The target is ribosomal RNA small subunit methyltransferase D from Planctomycetes bacterium Pla133.

Target sequence: MLAMVRESMFQIAGPWLDGGRVLDLFSGSGSLGLEALSRGAASVRFFEISREARETLEQNIALLGGGERCTVVAGDAVEPGLWGPGPFDLVLLDPPFPMIRATDGRTKVLAALEALAAGPLEEEGLIVLHVPRGALTPANIPADLAHTVREHGDQAVWYLQRR

Starting nanobody, numbered sequentially along the chain: QVQLVESGGGLVQAGGSLRLSCAASGSISGAFRMGWYRQAPGKERELVAAIRGSIITNYADSVKGRFTISRDNAKNTVYLQMNSLKPEDTAVYYCNFLVRRVSGGLREFYDYWGKGTPVTVSS

Predicted structure:
């Protein structure tokens, strides 16, 4: 994610960050979840299935003093049973672009949106979904989620919330 | 205590436009969500439009494309631009602010409601 897109995203998500409980799905090195923590999130639960990426993530948590506010889960980010009970105020969804471009991967991410809305997403919570521009249409979004989209070159960020 | 004051309602011909405003009086620093609801006679109050944060909007299907919600955080004010008005838009319009307080690790939400501003759209 370009630094300019990340900055725009966190400015928009600002109201959800102060004291918020964050779920960082597809965490990678933790750049999004750790940014949320630095901006006032109370806690971050990170999901990253790659051991190499998790090792980098844990190093970054240690360097930034994340401590007890951070939980790292070595699990499938689109397996709802692993997320924990929530509620979550902010859900960060940054799947690898090849996953979203593939029909199977896209279907799993869309099912995860439905599961978040049905369960652990706080009533006033926000889902932030980063995808290639044009990878999704409004028809893909679960009917019980309202959406706002910001496009940035070849990328798009979808902001999703309960209706 | 916060009070919300709506303005901009009135009588308008079908096809016309109105701009509603709602300002918070009192000490309030940034609402989490600002919104407009309406209640026609004999009907339940319904959501018209809401804005969360700076740009995240939700509209009732019946007004989508005709109405635009916006906010000015510096003035603690929410606006509803209503274009292409129809007789079925006739209602009392209420503004609503949802304010979040964090106290002792607990997150509390408080709804504030305006008194309402009548809008009548004649055919």
């Amino acid at each position: 994610m370009l630094a300019m897109v990340r900055e725009s995203m966190f400015q928009i998500a600002g109201p959800w960050l102060d004291g918020g409980r964050v779920l960082d799905l597809f965490s990678g090195s933790g750049s999004l979840g750790l940014e949320a923590l630095s901006r006032g999130a109370a806690s971050v639960r990170f999901f990253e299935i790659s051991r190499e990426a998790r090792e980098t993530l844990e190093q970054n948590i240690a360097l930034l003093g994340g401590g007890e506010r951070c939980t790292v889960v070595a699990g499938d980010a689109v397996e709802p049973g692993l997320w924990g009970p929530g509620p979550f105020d902010l859900v960060l969804l940054d799947p690898p672009f090849p996953m979203i471009r593939a029909t199977d991967g896209r279907t799993k991410v869309l099912a995860a949106l439905e599961a978040l809305a049905a369960g652990p997403l706080e009533e006033e919570g926000l889902i932030v979904l980063h995808v290639p521009r044009g990878a999704l249409t409004p028809a893909n979004i679960p009917a019980d989620l309202a959406h706002t989209v910001r496009e940035h070159g070849d990328q798009a960020v979808w902001y999703l919330q309960r209706r | 205590q916060v009070q919300l004051v709506e303005s901009g309602g009135g009588l308008v011909q079908a096809g016309g436009s109105l701009r509603l405003s709602c300002a918070a009086s009192g000490s309030i620093s940034g609402a989490f969500r600002m919104g407009w609801y309406r209640q026609a006679p004999g009907k339940e109050r319904e959501l018209v439009a809401a804005i969360r944060g700076s740009i995240i909007t939700n509209y009732a299907d019946s007004v989508k494309g005709r109405f635009t919600i916006s906010r000015d955080n510096a003035k603690n004010t929410v606006y509803l631009q209503m274009n292409s008005l129809k007789p079925e838009d006739t209602a009392v319009y209420y503004c609503n602010f949802l304010v979040r307080r964090v106290s002792g690790g607990l997150r509390e939400f408080y709804d504030y409601w305006g008194k309402g501003t009548p809008v009548t759209v004649s055919s």

All structures and binding effects described here are computed, and none has been tested by experiment.

The first mutant carries Gly53Trp in CDR2, where the glycine only grazes target Pro15 and Trp16. With this substitution, the predicted association with the target deteriorates sharply. No reliable binding pose emerges, perhaps because the loop has no room for an indole or needs the backbone freedom of glycine. The starting design remains the template, the best design so far and the one on which the next mutant is built.

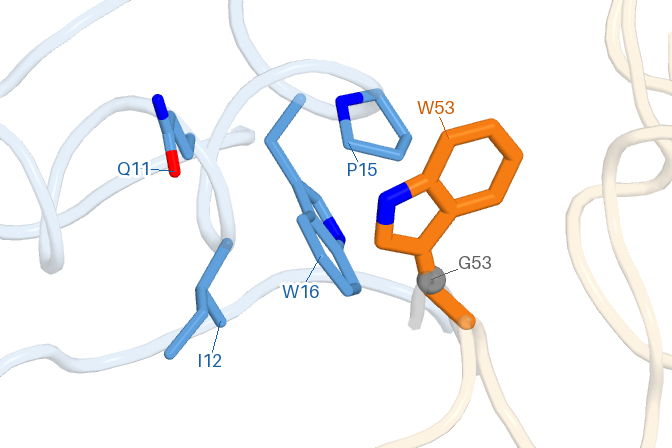
Gly53Trp beside target Gln11, Ile12, Pro15 and Trp16, with the old residue in gray, the new one in orange and the target's in blue. Each close-up shows one of several predicted models, with close polar atoms joined by dashes; only those that persist from model to model count as bonds in the text.

Thr57Asp alters a CDR2 residue whose backbone hydrogen-bonds to target Thr148. The prediction flags this mutant as probably far looser than the template, and it is dropped. Its placement on the target is uncertain. A backbone bond does not explain why the side chain matters, though aspartate may disfavor the local conformation.

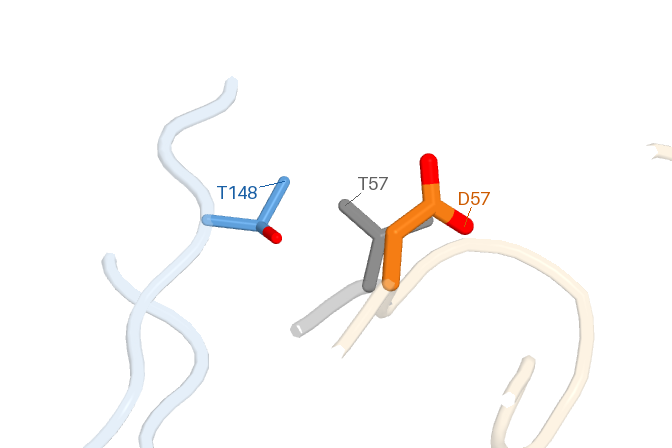
Thr57Asp with target Thr148.

Ile56Thr changes a CDR2 side chain that nestles among target Ile12, Trp16, Leu126, Tyr159 and Gln161. With threonine in place, the binder is predicted to underperform the template, so isoleucine stays. The mutant has no well-defined pose. A smaller, polar residue probably fills this largely hydrophobic patch poorly.

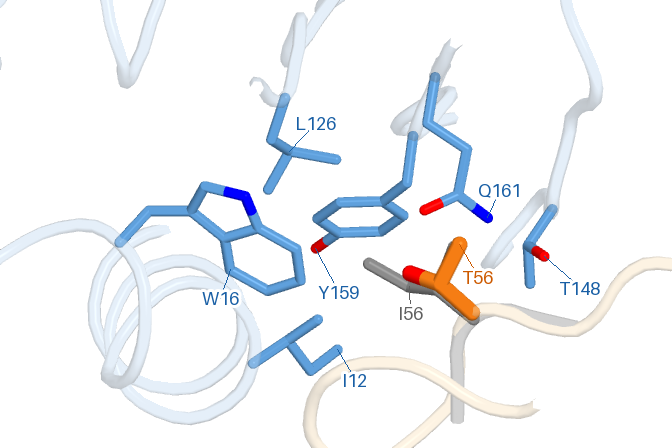
Ile56Thr laid onto the template's pose, among target Ile12, Trp16, Leu126, Tyr159 and Gln161.

In CDR3, Arg100His replaces an arginine that hydrogen-bonds to the backbone of target Pro15 and Asp18. Its computed effect is to improve binding, and the mutant becomes the template. His100 hydrogen-bonds to target Asp18. Elsewhere, binder Thr57 gains a backbone hydrogen bond to target Gln161, binder Val102 rests against target Asp18, and binder Arg107 bonds to the backbone of target Pro15. The compact ring may let the surrounding loops settle more closely.

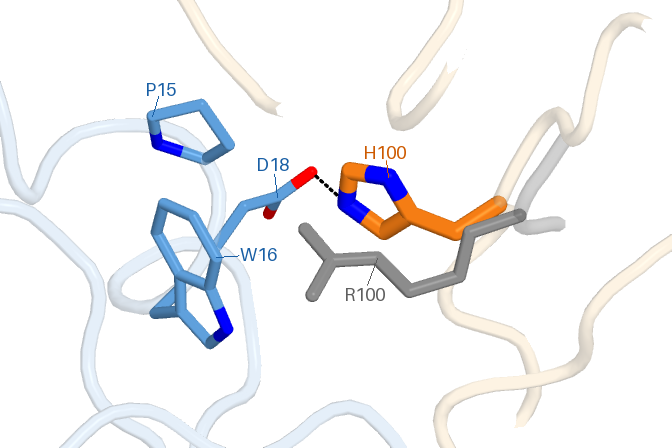
Arg100His with target Pro15, Trp16 and Asp18.

Ile55Trp enlarges a CDR2 residue that lies against target Ile12 and Arg150. With tryptophan here, the modeled association seems to deteriorate greatly, and the template is unchanged. No convincing complex forms, which suggests that a broad, rigid ring cannot use the space that isoleucine occupies.

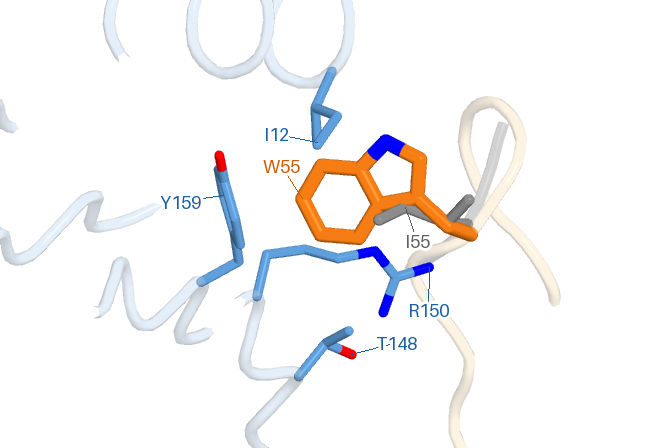
Ile55Trp laid onto the template's pose, near target Ile12, Thr148, Arg150 and Tyr159.

Ile56Ser shortens the CDR2 isoleucine that, in the current template, touches target Ile12, Trp16, Tyr159 and Gln161. This mutant is flagged as much looser in the prediction and is set aside. It cannot be placed with confidence. Serine removes even more nonpolar surface than threonine, so both results point to a need for hydrophobic bulk.

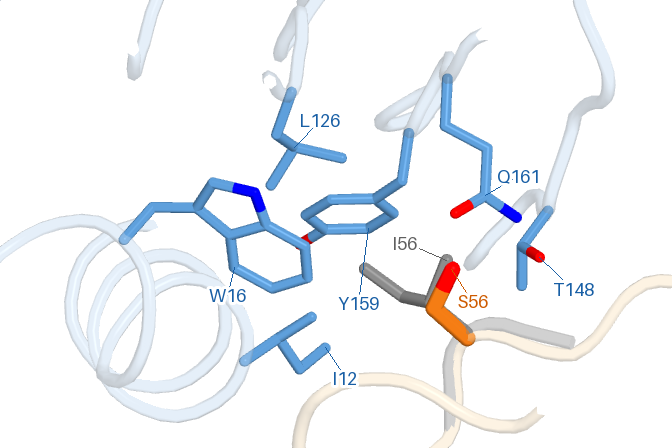
Ile56Ser laid onto the template's pose, among target Ile12, Trp16, Leu126, Tyr159 and Gln161.

Thr57Ala trims the CDR2 threonine whose backbone now bonds to target Gln161. With alanine in place, the binder is expected to fall far short of the template, and threonine is retained. The pose is again unresolved. Alanine and aspartate both lack threonine's hydroxyl and beta branch, either of which might hold this stretch of backbone in shape.

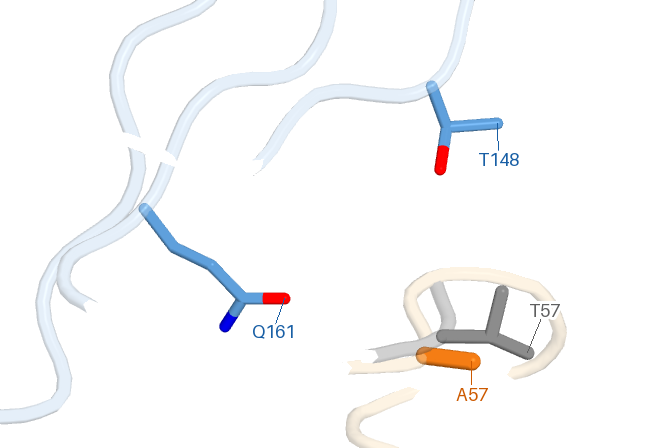
Thr57Ala with target Thr148 and Gln161.

Arg52Lys exchanges one positive side chain for another in CDR2. The arginine leans on target Trp16, forms a salt bridge with target Glu124 and hydrogen-bonds to target Gln161. The substitution improves predicted binding and joins His100 in the template. Lysine keeps all of these interactions, so the contacts do not account for the gain.

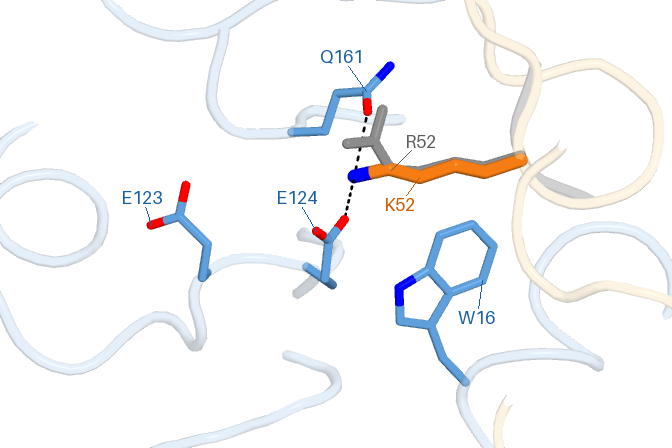
Arg52Lys with target Trp16, Glu123, Glu124 and Gln161.

In CDR1, Phe32Val removes a ring that sits against target Pro15, Trp16 and Glu124. With valine, the computed association deteriorates severely, so phenylalanine stays. The mutant finds no dependable pose. Valine is probably too short to span these residues, and it lacks the flat face that suits proline and tryptophan rings.

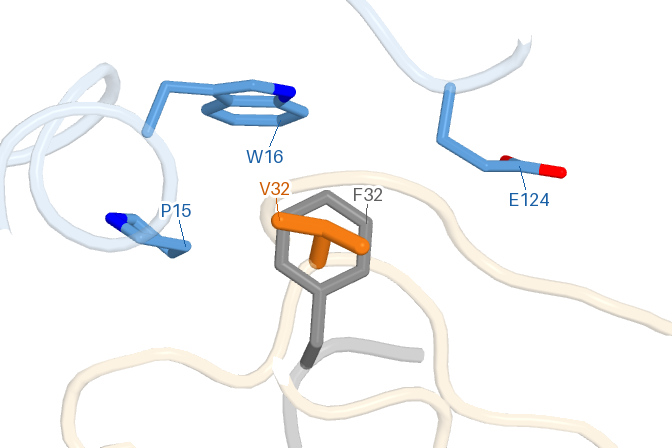
Phe32Val with target Pro15, Trp16 and Glu124.

Ser54Val alters a CDR2 serine that just brushes target Ile12. In predicted binding it is probably indistinguishable from the template, which keeps serine. Valine makes no lasting contact with the target, so its extra nonpolar surface apparently goes unused.

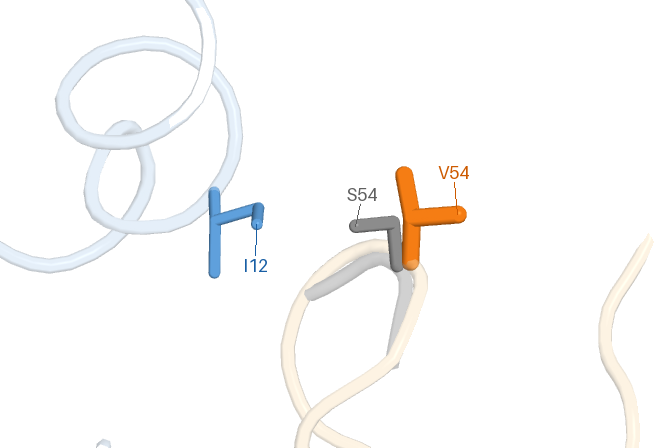
Ser54Val with target Ile12.

Phe32Ile puts a branched aliphatic side chain where the CDR1 ring meets target Pro15, Trp16 and Glu124. With it in place, the binder is predicted to underperform the template by a wide margin, and it is not adopted. As with valine, the binding pose is uncertain. Hydrophobicity alone seems insufficient without the ring's reach and shape.

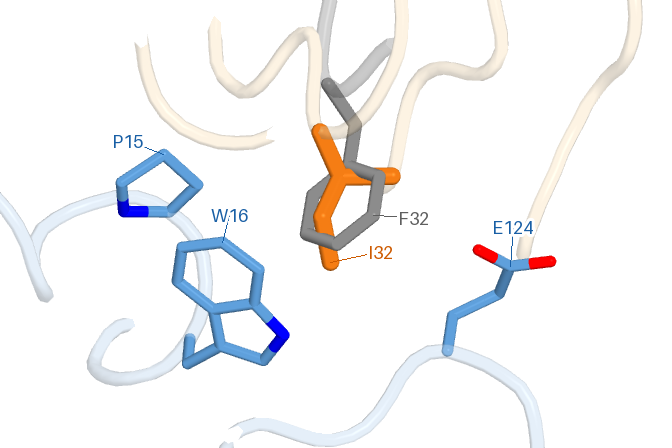
Phe32Ile with target Pro15, Trp16 and Glu124.

Ser54Leu places a longer side chain at the CDR2 position that skims target Ile12. Its modeled effect is to reduce binding, so serine remains. Leucine makes only a glancing contact with target Gln11. Since valine is tolerated, leucine's greater length may disturb the loop without adding useful packing.

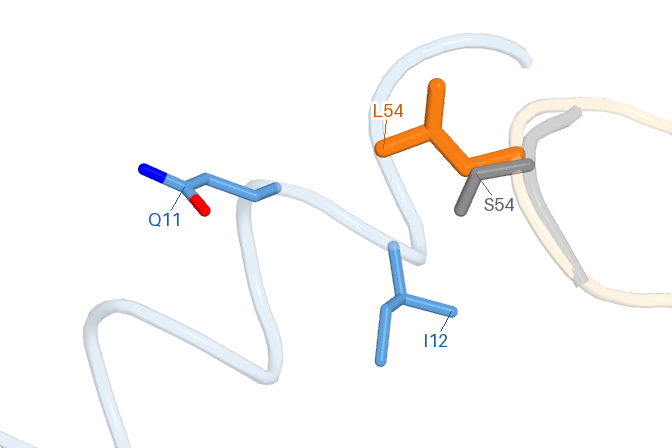
Ser54Leu with target Gln11 and Ile12.

Ile55Arg introduces a charge where the CDR2 isoleucine contacts target Ile12 and Arg150. With arginine, the predicted association weakens drastically, and the mutant is discarded. No trustworthy pose is found. Repulsion from target Arg150 may contribute, and together with the tryptophan result this suggests a site suited to a compact aliphatic residue.

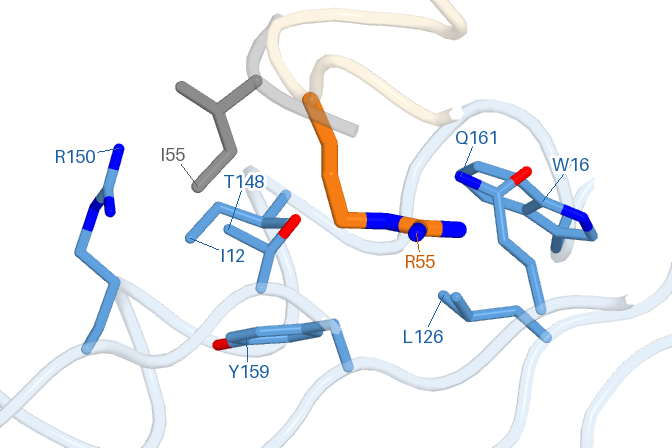
Ile55Arg laid onto the template's pose, near target residues including Ile12, Trp16, Arg150 and Tyr159.

Lys52Asn neutralizes the CDR2 lysine that touches target Trp16, pairs with target Glu124 and hydrogen-bonds to target Gln161. The prediction flags it as probably no different from the template, so lysine is kept. Asparagine loses the salt bridge but preserves the other interactions. Binder Ile56 gains packing with target Leu126 and binder Asn58 with target Ala146, while binder Thr57 loses its backbone bond to target Gln161. The salt bridge may be dispensable, or the new packing may offset its loss.

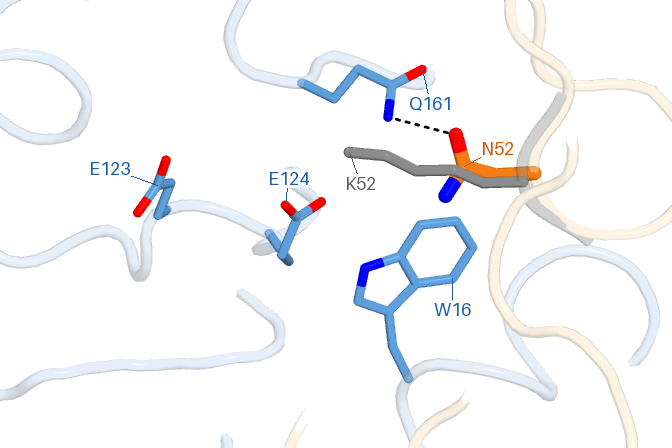
Lys52Asn with target Trp16, Glu123, Glu124 and Gln161.

Phe109Ala takes away a CDR3 ring that rests on target Glu124. With alanine in place, computed binding falls far below the template's, and the substitution is rejected. Alanine has no stable target contact. Binder Ile56 also parts from target Ile12, and binder Val102 from target Gly19, so the ring probably helps seat the wider interface.

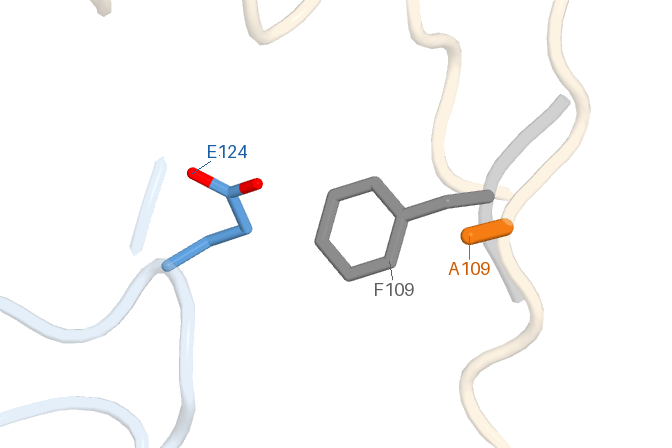
Phe109Ala with target Glu124.

The next mutant combines Phe32Met in CDR1 with Gly53Ser and Thr57Leu in CDR2. In the template, the phenylalanine covers target Pro15, Trp16 and Glu124, the glycine grazes target Pro15, and the threonine backbone bonds to target Gln161. Together the substitutions greatly reduce predicted binding, and none is carried forward. No clear pose emerges. Each position has been sensitive on its own, but the loss here cannot be assigned to any one change.

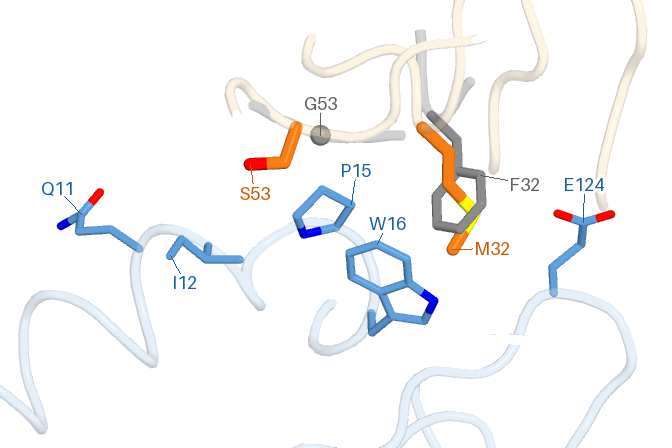
Phe32Met and Gly53Ser with target Gln11, Ile12, Pro15, Trp16 and Glu124.

Leu98Lys replaces a CDR3 leucine that lies against target Glu124. With lysine, the modeled association seems to improve, and this mutant becomes the template. Lys98 still packs against that glutamate, and binder Arg107 gains contact with target Trp16. Lysine's hydrocarbon stem probably preserves the packing while its charge suits the acidic neighbor, although no salt bridge appears in this model.

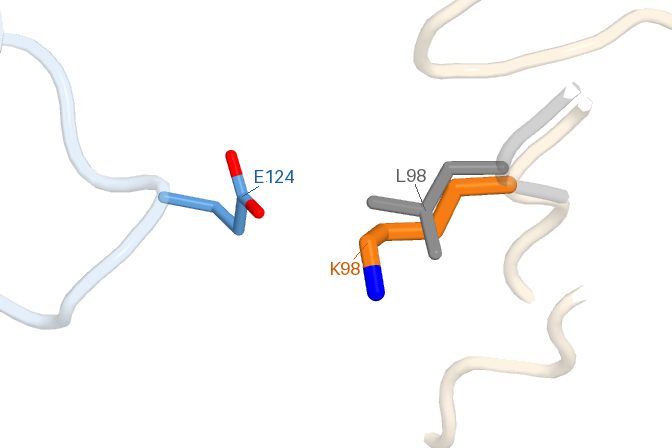
Leu98Lys with target Glu124.

Another mutant joins Arg33Lys in CDR1 with Val102Thr and Phe109Tyr in CDR3. The arginine forms a salt bridge with target Glu124, the valine touches target Asp18 and Gly19, and the phenylalanine rests on target Glu124. The combination is flagged in the prediction as probably tighter than the template, and all three are kept. Lys33 retains the salt bridge and Tyr109 the ring contact. Thr102 still touches target Gly19 and adds hydrogen bonds to the side chain and backbone of target Asp18, while binder Ile56 loses contact with target Gln161. The new bonds are a plausible source of the gain, but no mutant separates the substitutions.

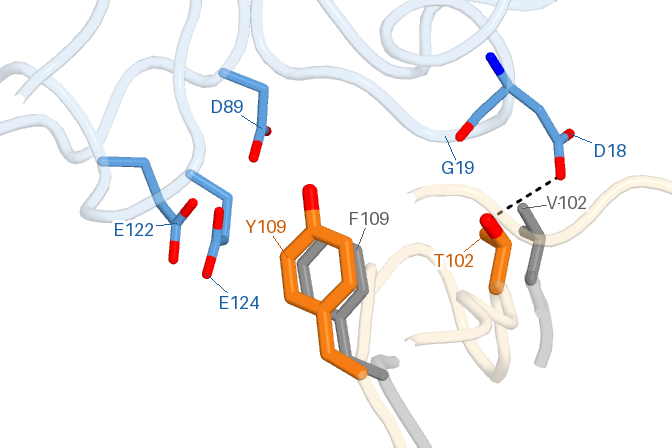
Val102Thr and Phe109Tyr with target Asp18, Gly19, Asp89, Glu122 and Glu124.

That mutant is the best design overall, carrying Arg33Lys, Arg52Lys, Leu98Lys, Arg100His, Val102Thr and Phe109Tyr. Its interface is modeled with confidence, and it is predicted to bind far better than the starting nanobody.

Final sequence: QVQLVESGGGLVQAGGSLRLSCAASGSISGAFKMGWYRQAPGKERELVAAIKGSIITNYADSVKGRFTISRDNAKNTVYLQMNSLKPEDTAVYYCNFKVHRTSGGLREYYDYWGKGTPVTVSS

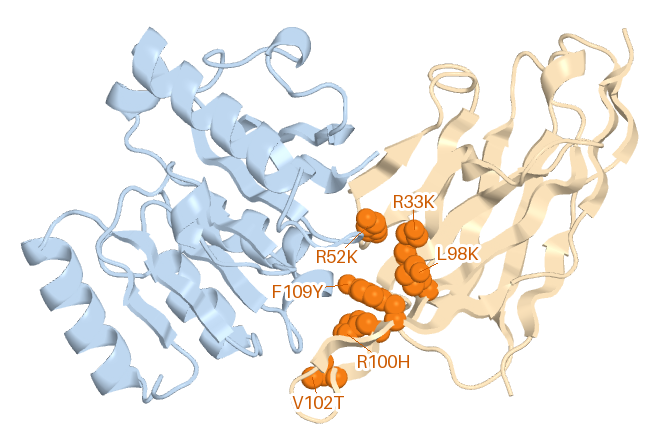
The final complex, with the target in pale blue, the binder in pale orange and the side chains that differ from the start as orange spheres.

The predictions favor a binder that covers the nonpolar surface around target Ile12, Pro15, Trp16 and Tyr159 with closely fitting side chains. On the binder, that means an aromatic Phe32 and aliphatic Ile55 and Ile56, with Gly53 and Thr57 retained, probably for the shape of CDR2.

Around target Glu124, they favor positive charge and a ring. Binder Lys33, Lys52 and Lys98 all form salt bridges with it in the final model, and binder Tyr109 lies against it, though asparagine serves about as well at position 52. At target Asp18, the favored design offers compact hydrogen-bonding side chains, binder His100 and Thr102.

The changes to avoid in the binder, according to the predictions, are aliphatic replacements for the rings at 32 and 109, small polar residues at 56, tryptophan at 53 or 55, arginine at 55, and alanine or aspartate at 57. Added hydrophobic bulk at position 54 brings no predicted benefit.